# Mutating an antibody Fv against a polyhydroxyalkanoic acid system protein

The target was the polyhydroxyalkanoic acid system protein from Gemmatimonadota: MLIQEVVTDLEPREVVRRAKEFFTTNLSNQAAFVEEEGEGHVKFEIEAGEVLIGTSVRDGRTVVRASTSRLHGELSRFMMTIAPAAEEVRQSLPGPGTSGAG

The starting Fv, numbered sequentially along each chain: VH: EVQLVQSGAEVKKPGESLKISCKGSGYIFQLYDMGWVRQMPGKGLEWMGDIDNFFSEPTYSEKFKVQVTISADKSISTAYLQWSSLKASDTAMYYCARKAGPFSNSDNNWYGYWGQGTLVTVSS VL: DIVMTQTPLSLSVTPGQPASISCRSSQSLLHSDGNTYLHWYLQKPGQSPQLLIYKVSNRASGVPDRFSGSGSGTDFTLKISRVEAEDVGVYYCSQSLNGPTTFGQGTKVEIK

Co-folded model of the target and the binder:
Amino acid sequence: MLIQEVVTDLEPREVVRRAKEFFTTNLSNQAAFVEEEGEGHVKFEIEAGEVLIGTSVRDGRTVVRASTSRLHGELSRFMMTIAPAAEEVRQSLPGPGTSGAG
Amino acid sequence: EVQLVQSGAEVKKPGESLKISCKGSGYIFQLYDMGWVRQMPGKGLEWMGDIDNFFSEPTYSEKFKVQVTISADKSISTAYLQWSSLKASDTAMYYCARKAGPFSNSDNNWYGYWGQGTLVTVSS
Amino acid sequence: DIVMTQTPLSLSVTPGQPASISCRSSQSLLHSDGNTYLHWYLQKPGQSPQLLIYKVSNRASGVPDRFSGSGSGTDFTLKISRVEAEDVGVYYCSQSLNGPTTFGQGTKVEIK
């Protein structure tokens, strides 16, 4: 399970809108379907896996945390599209006892 | 709708281990921190710690950090509170509680939802 | 740790009369974002705590408008304009500004 974090100036709903566009229209051989969404999160179901994107607001900026079981390259590319040019995408290791690791 | 369902009451002896559970449903488990709160008989509420369910990273009250282990299993949307060796003074009601908004931060860092409680009785 | 102090610790109220509970924090609960992170919970007899008011004055979903919160800085008040039998229980103030969440001692509200 890949986990990534970025802080962005985009509003949570704009992050979700861009994620839906990226994962449902830009994947040539992988069907990704919105399983669940809200104003600041979206979960995509993919074959044998998932993509989860969540947001929260901290100090007027949006913290975006995302995880995937299979679409590592695609998730990294998406996260780069929302990162400010002067900031890097932070990659975090999976925590102990994560279900996707089992 | 959000629900937090805790494991049933426990009657234990001093020195025994115990792991109690809190299953969350009606929301995306990984997006919300889960806290544990103790209530000793006839006493008030004491915060024990939280777990960040996205990174599986617990934060502990200084009082409890060497006494309990907080963990979670994302695959079954379940948080845990665990003792390696119970004491009579651990007799209490234990609540899980979910944060009001996603990720721990000050703007949504209160408890919007509570489990039904797990009574733990430790006596010889 | 921020210490939360409630007064009174016990309150006996005639039905239909107002009730007021004070909560004082050991330091200001005002955050640099302009919000004040003081909350109220109610624990009815035999039940779990439930959120009543968040960020000083916002009623949680389903909470009747006879409940109101006010205050700033270090001094906060929960008011019940007309106490009903269903309002009995223990009221806790709580802060979420810094570090560990802390609770007041609780105020037991009873009908006399």

All structures and binding outcomes described here were computed, and none was measured.

## Step 1. Heavy-chain S56→G

Heavy-chain S56 in CDR-H2, which had no lasting contact with the target, became glycine. The variant scored level with the parent, here the starting design, and was not kept. Glycine made no steady contact either, which probably explained the tolerance, although heavy-chain L31 now reached target L52.

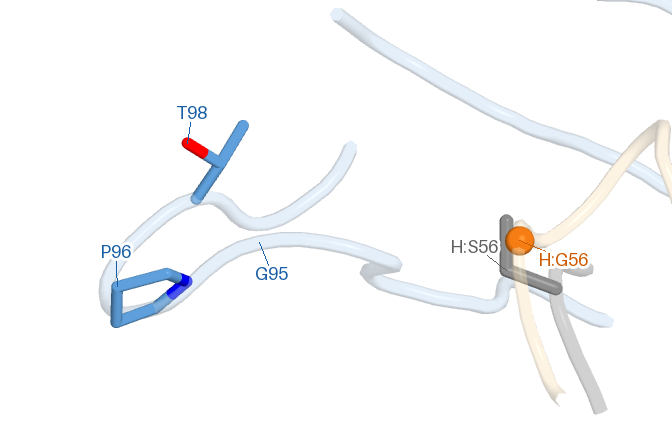
Heavy-chain S56→G, with the old side chain in gray, the new residue in orange and target G95, P96 and T98 in blue. Each close-up shows one of several predicted models, with close polar atoms joined by dashes; only those that persist from model to model count as bonds in the text.

## Step 2. Heavy-chain F55→W

Tryptophan replaced heavy-chain F55, a CDR-H2 residue lying against target I3 and R65. It scored about the same as the parent, which stayed. The larger ring kept both contacts, hydrogen-bonded to target E5 and reached target R90, Q91 and S92, while heavy-chain L31 again met target L52. The site apparently had room, but the extra contacts brought no predicted benefit.

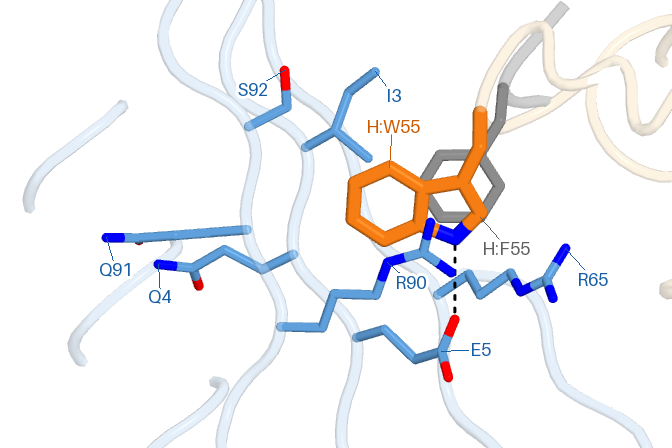
Heavy-chain F55→W among target I3, E5, R65 and R90 to S92.

## Step 3. Heavy-chain L31→Y and F55→Y

Heavy-chain L31 in CDR-H1 rested on target H41, and heavy-chain F55 on target I3 and R65. With both changed to tyrosine, the design scored far below the parent and was dropped. No reliable pose emerged. Since position 55 had accepted tryptophan, crowding at 31 seemed likelier, though neither mutation was tested alone.

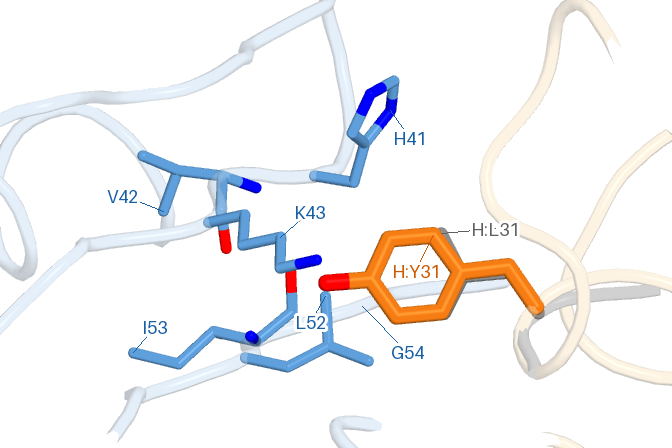
Heavy-chain L31→Y, overlaid on the parent's pose near target H41, L52 and G54.

## Step 4. Heavy-chain I28→T

Heavy-chain I28 in CDR-H1, which touched target E36, H41 and L52, became threonine. This scored on a par with the parent and was not adopted. Threonine kept target L52, lost H41 and hydrogen-bonded to E36, so a polar contact may have offset the lost packing.

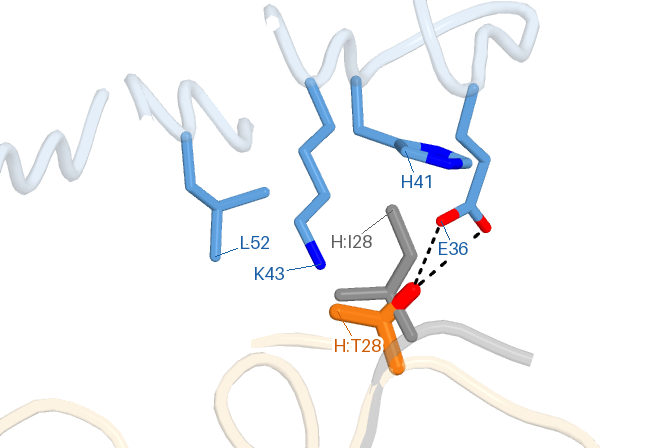
Heavy-chain I28→T beside target E36, H41, K43 and L52.

## Step 5. Heavy-chain I28→M and N105→S

Methionine replaced heavy-chain I28 against target E36, H41 and L52, and serine replaced heavy-chain N105 in CDR-H3, a hydrogen-bond partner of target S56. The pair scored below the parent and was set aside. Its placement on the target was uncertain. Serine may have been too short for the bond, or flexible methionine may have packed less neatly.

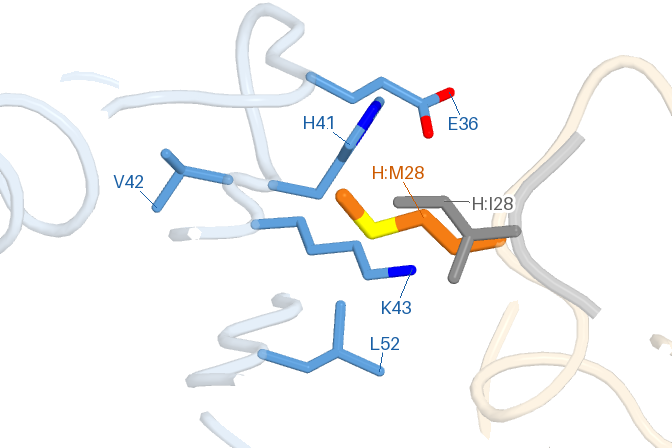
Heavy-chain I28→M with target E36, H41 and L52.

## Step 6. Heavy-chain Q30→V and D52→G

Heavy-chain Q30 in CDR-H1, which leaned on target L52, became valine. Heavy-chain D52 in CDR-H2, which formed a salt bridge with target R65, became glycine. Scoring below the parent, the variant was discarded. It gave no dependable pose. Removing the acidic partner of target R65 was a plausible cause, but could not be separated from the valine's effect.

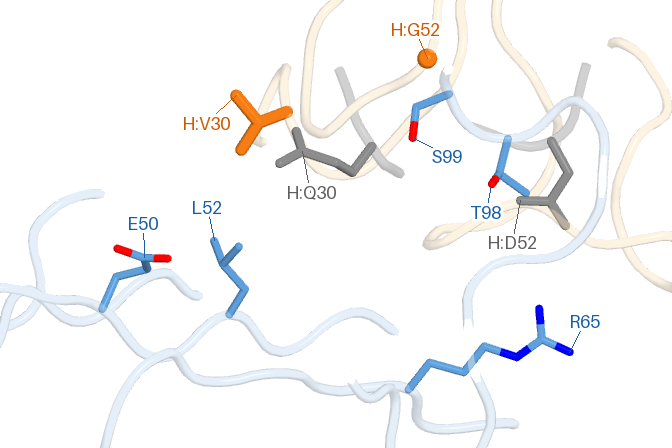
Heavy-chain Q30→V and D52→G near target E50, L52 and R65.

## Step 7. Heavy-chain L31→F and N105→R

Phenylalanine took the place of heavy-chain L31, next to target H41, and arginine that of heavy-chain N105, bonded to target S56. The result scored far below the parent and went no further. The complex could not be modelled with confidence. Both side chains had grown, and either might have crowded the target's strands.

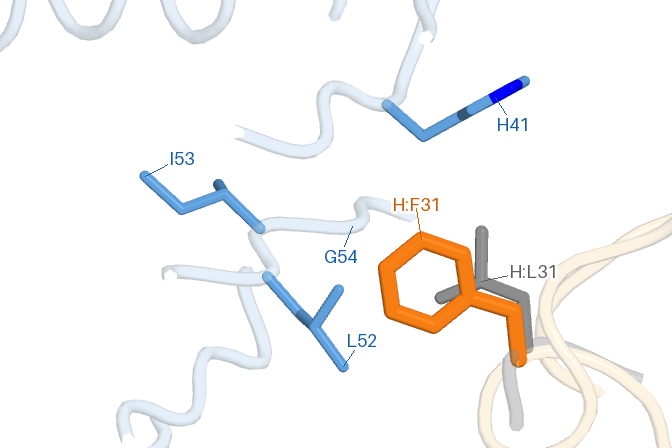
Heavy-chain L31→F facing target H41, L52, I53 and G54.

## Step 8. Heavy-chain L31→V and F103→T

Two heavy-chain side chains were made smaller: L31, on target H41, to valine, and F103 in CDR-H3, across target G54, T55, S56 and R65, to threonine. This scored far below the parent and was rejected. No trustworthy contacts could be read. Target G54, lacking a side chain, left a flat patch suited to a ring, which threonine probably could not cover. The valine may also have contributed.

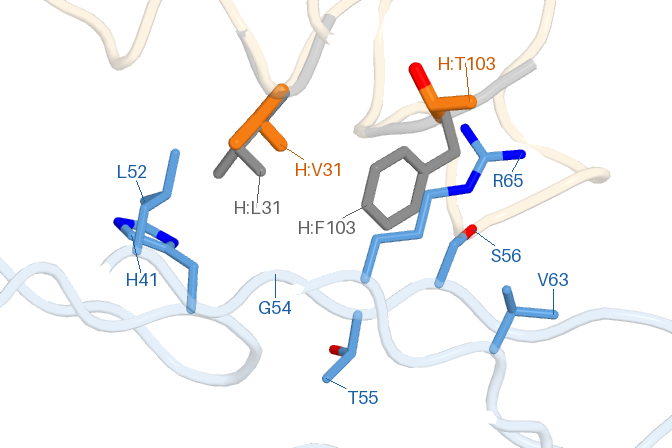
Heavy-chain F103→T and L31→V, overlaid on the parent's pose with target H41, G54, S56 and R65.

## Step 9. Heavy-chain I28→T and F103→W

Heavy-chain I28→T, at the target E36, H41 and L52 patch, was combined with tryptophan at heavy-chain F103, over target G54 to S56 and R65. The combination scored below the parent, which was retained. The pose was unresolved. Because I28→T alone had been neutral, tryptophan was the likelier cause, perhaps being too broad for this site.

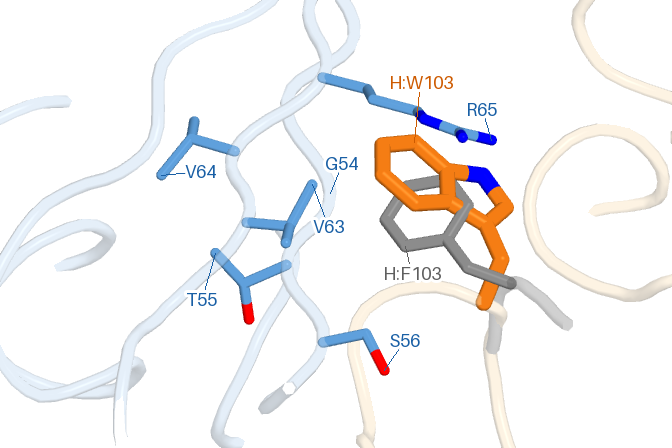
Heavy-chain F103→W, overlaid on the parent's pose by target G54 to S56 and V63 to R65.

## Step 10. Heavy-chain S106→I and light-chain L29→V

Heavy-chain S106 in CDR-H3 became isoleucine, and light-chain L29 in CDR-L1 became valine. Neither original residue had a stable target contact. The variant scored above the parent and replaced it. The new residues made no stable contact either. Heavy-chain L31 picked up target L52, but that had also happened in neutral steps, so the contacts did not explain the gain. An effect on loop shape was possible.

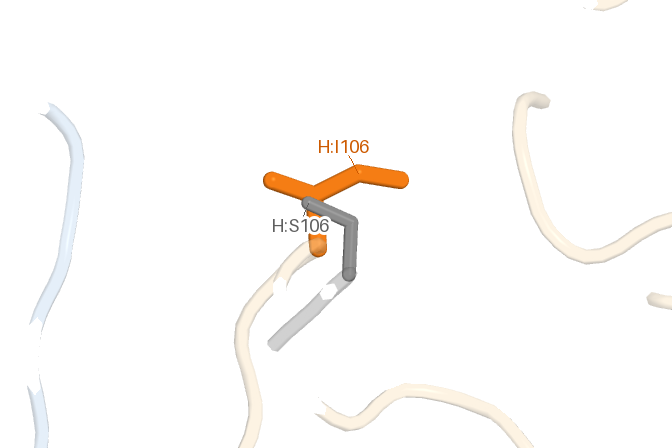
Heavy-chain S106→I, with no target residue near enough to draw.

## Step 11. Heavy-chain Q30→T and F55→E

Threonine replaced heavy-chain Q30, on target L52, and glutamate replaced heavy-chain F55, on target I3 and R65. Together they scored far below the parent and were abandoned. No convincing pose was found. Glutamate might have paired with target R65, but it removed the ring covering target I3 and risked repulsion from target E5. The threonine's share remained unknown.

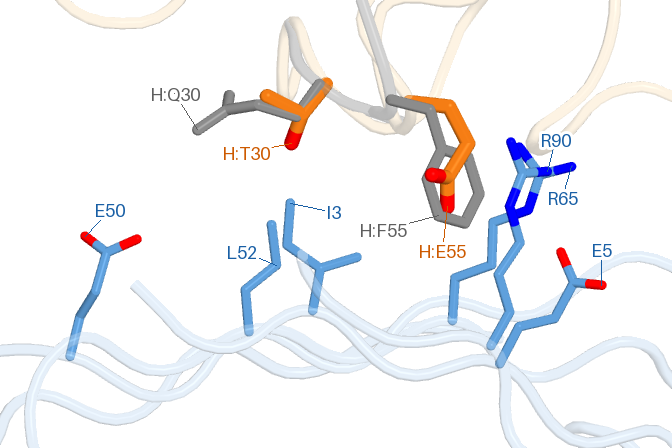
Heavy-chain F55→E and Q30→T, overlaid on the parent's pose with target I3, E5, L52 and R65.

## Step 12. Heavy-chain F55→Y, P102→R and F103→Y, and light-chain D33→R

Tyrosines replaced heavy-chain F55, on target I3 and R65, and heavy-chain F103, on target G54 to S56 and R65. Arginines replaced heavy-chain P102 in CDR-H3, whose backbone bonded to target S56, and light-chain D33 in CDR-L1, which had no steady target partner. This design scored above the parent, and all four mutations were carried forward.

Both tyrosines kept the old packing. Heavy-chain Y55 added a hydrogen bond to target E5, while heavy-chain Y103 bonded to the backbone of target R65 and, through its own backbone, to target S56. Heavy-chain R102 kept the S56 bond, touched target G40 and bonded to the backbone of target T55. Light-chain R33 formed a salt bridge with target D59.

Adding polar bonds without sacrificing packing probably helped, though no single mutation could be credited. The acceptance of Y55 here also pointed to heavy-chain L31→Y as the trouble in step 3.

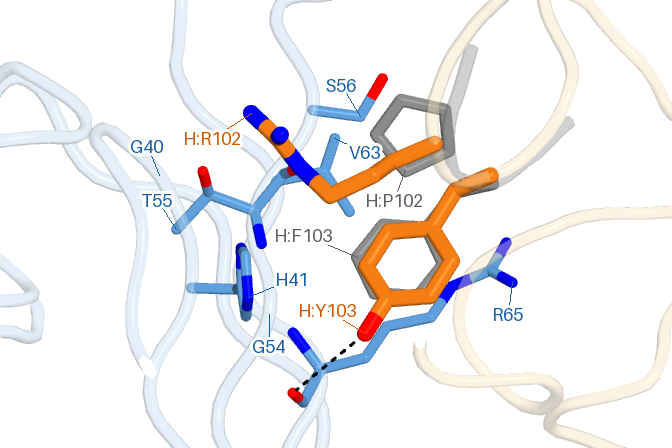
Heavy-chain F103→Y and P102→R with target G40, T55, S56 and R65.

## Step 13. Heavy-chain N109→Q

Heavy-chain N109 in CDR-H3, without any persistent target contact, was lengthened to glutamine. The mutant scored above the parent and took its place. Q109 had no such contact either, but the pose shifted. Heavy-chain L31 reached target G54, and heavy-chain Y103 gained hydrogen bonds to the backbones of target T55 and V63. Heavy-chain R102 and N105 lost their bonds to target S56. The benefit was presumably indirect, perhaps from reseating the loop against the strands.

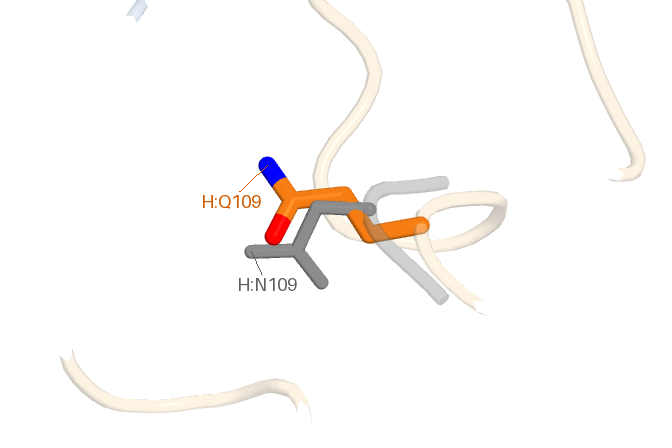
Heavy-chain N109→Q, with no target residue within drawing range.

## Step 14. Heavy-chain S104→E

Heavy-chain S104 in CDR-H3, which only grazed target V57, R58 and R65, became glutamate. This single mutation scored far below the parent and was not kept.

Glutamate found no steady partner despite the nearby arginines, and the pose moved. Heavy-chain R102 lost target G40 and its bond to T55. Heavy-chain Y103 lost a bond to the backbone of target G54 and met target E39 and G40, while light-chain H31 bonded to target D59. The longer, charged side chain probably did not fit the parent's arrangement.

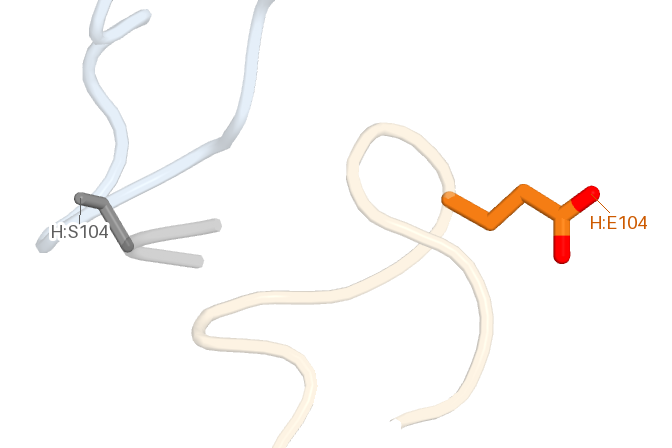
Heavy-chain S104→E, with the parent overlaid on the new pose and no target residue close enough to draw.

## Step 15. Heavy-chain Y55→T, E57→V, R102→D and Y103→H

Threonine replaced heavy-chain Y55, which contacted target I3, E5 and R65, and valine replaced heavy-chain E57 in CDR-H2, which had no regular contact. Aspartate replaced heavy-chain R102, on target G40 and T55, and histidine replaced heavy-chain Y103, on target G54 to S56, V63 and R65. The variant scored far below the parent, which stood.

In a shifted pose, heavy-chain T55 kept target I3 and made a backbone-to-backbone bond with target G95, which heavy-chain V57 just brushed. Heavy-chain D102 formed a salt bridge with target R65, but heavy-chain H103 held no steady contact. Heavy-chain F54 gained target L52, and heavy-chain L31 lost target G54. Losing both tyrosines probably outweighed the new bridge, although no mutation was isolated.

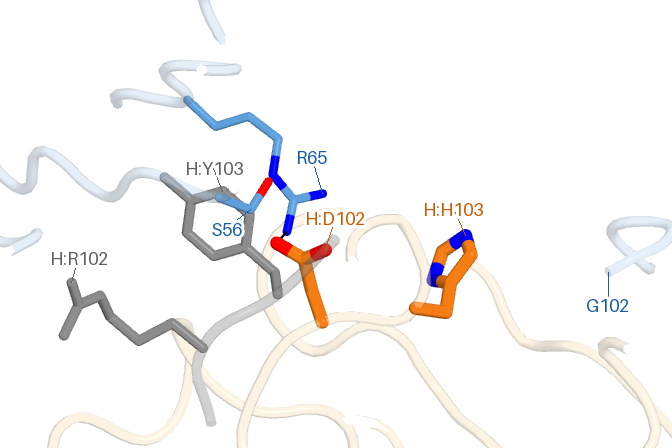
Heavy-chain Y103→H and R102→D near target S56, R65 and G102, with the parent overlaid on the new pose.

## The final design and what the target wants

The best design came from step 13 and scored far above the start, with a confidently predicted interface. It carried heavy-chain F55→Y, P102→R, F103→Y, S106→I and N109→Q, and light-chain L29→V and D33→R.

Its sequence: VH: EVQLVQSGAEVKKPGESLKISCKGSGYIFQLYDMGWVRQMPGKGLEWMGDIDNFYSEPTYSEKFKVQVTISADKSISTAYLQWSSLKASDTAMYYCARKAGRYSNIDNQWYGYWGQGTLVTVSS VL: DIVMTQTPLSLSVTPGQPASISCRSSQSVLHSRGNTYLHWYLQKPGQSPQLLIYKVSNRASGVPDRFSGSGSGTDFTLKISRVEAEDVGVYYCSQSLNGPTTFGQGTKVEIK

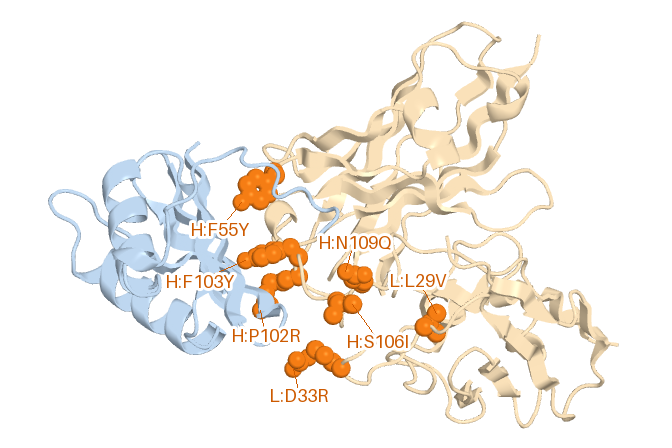
The whole final complex, with the target pale blue, the binder pale orange and side chains that differ from the start as orange spheres.

The predictions favored heavy-chain loops covering the target's strands with aromatic rings and bonding to their backbone. Heavy-chain Y103 was central, lying over target G54 to S56, V63 and R65, with heavy-chain R102 alongside on target G40 and T55. Target R65 was also met by an acid at heavy-chain 52 and rings at 54 and 55, which covered target I3, with tyrosine at 55 bonding to target E5. Heavy-chain I28, Q30 and L31 gathered around target L52, and threonine was tolerated at 28. A positive light-chain residue near target D59 may have helped, though that bridge was not among the final contacts. Loop positions off the interface, notably heavy-chain 109, mattered too.

In the heavy chain, the predictions disfavored glutamate at 104. On the weaker evidence of combined mutations, they also argued against replacing L31, D52, Q30 or N105, removing the ring at 55, or putting threonine, histidine or tryptophan at 103.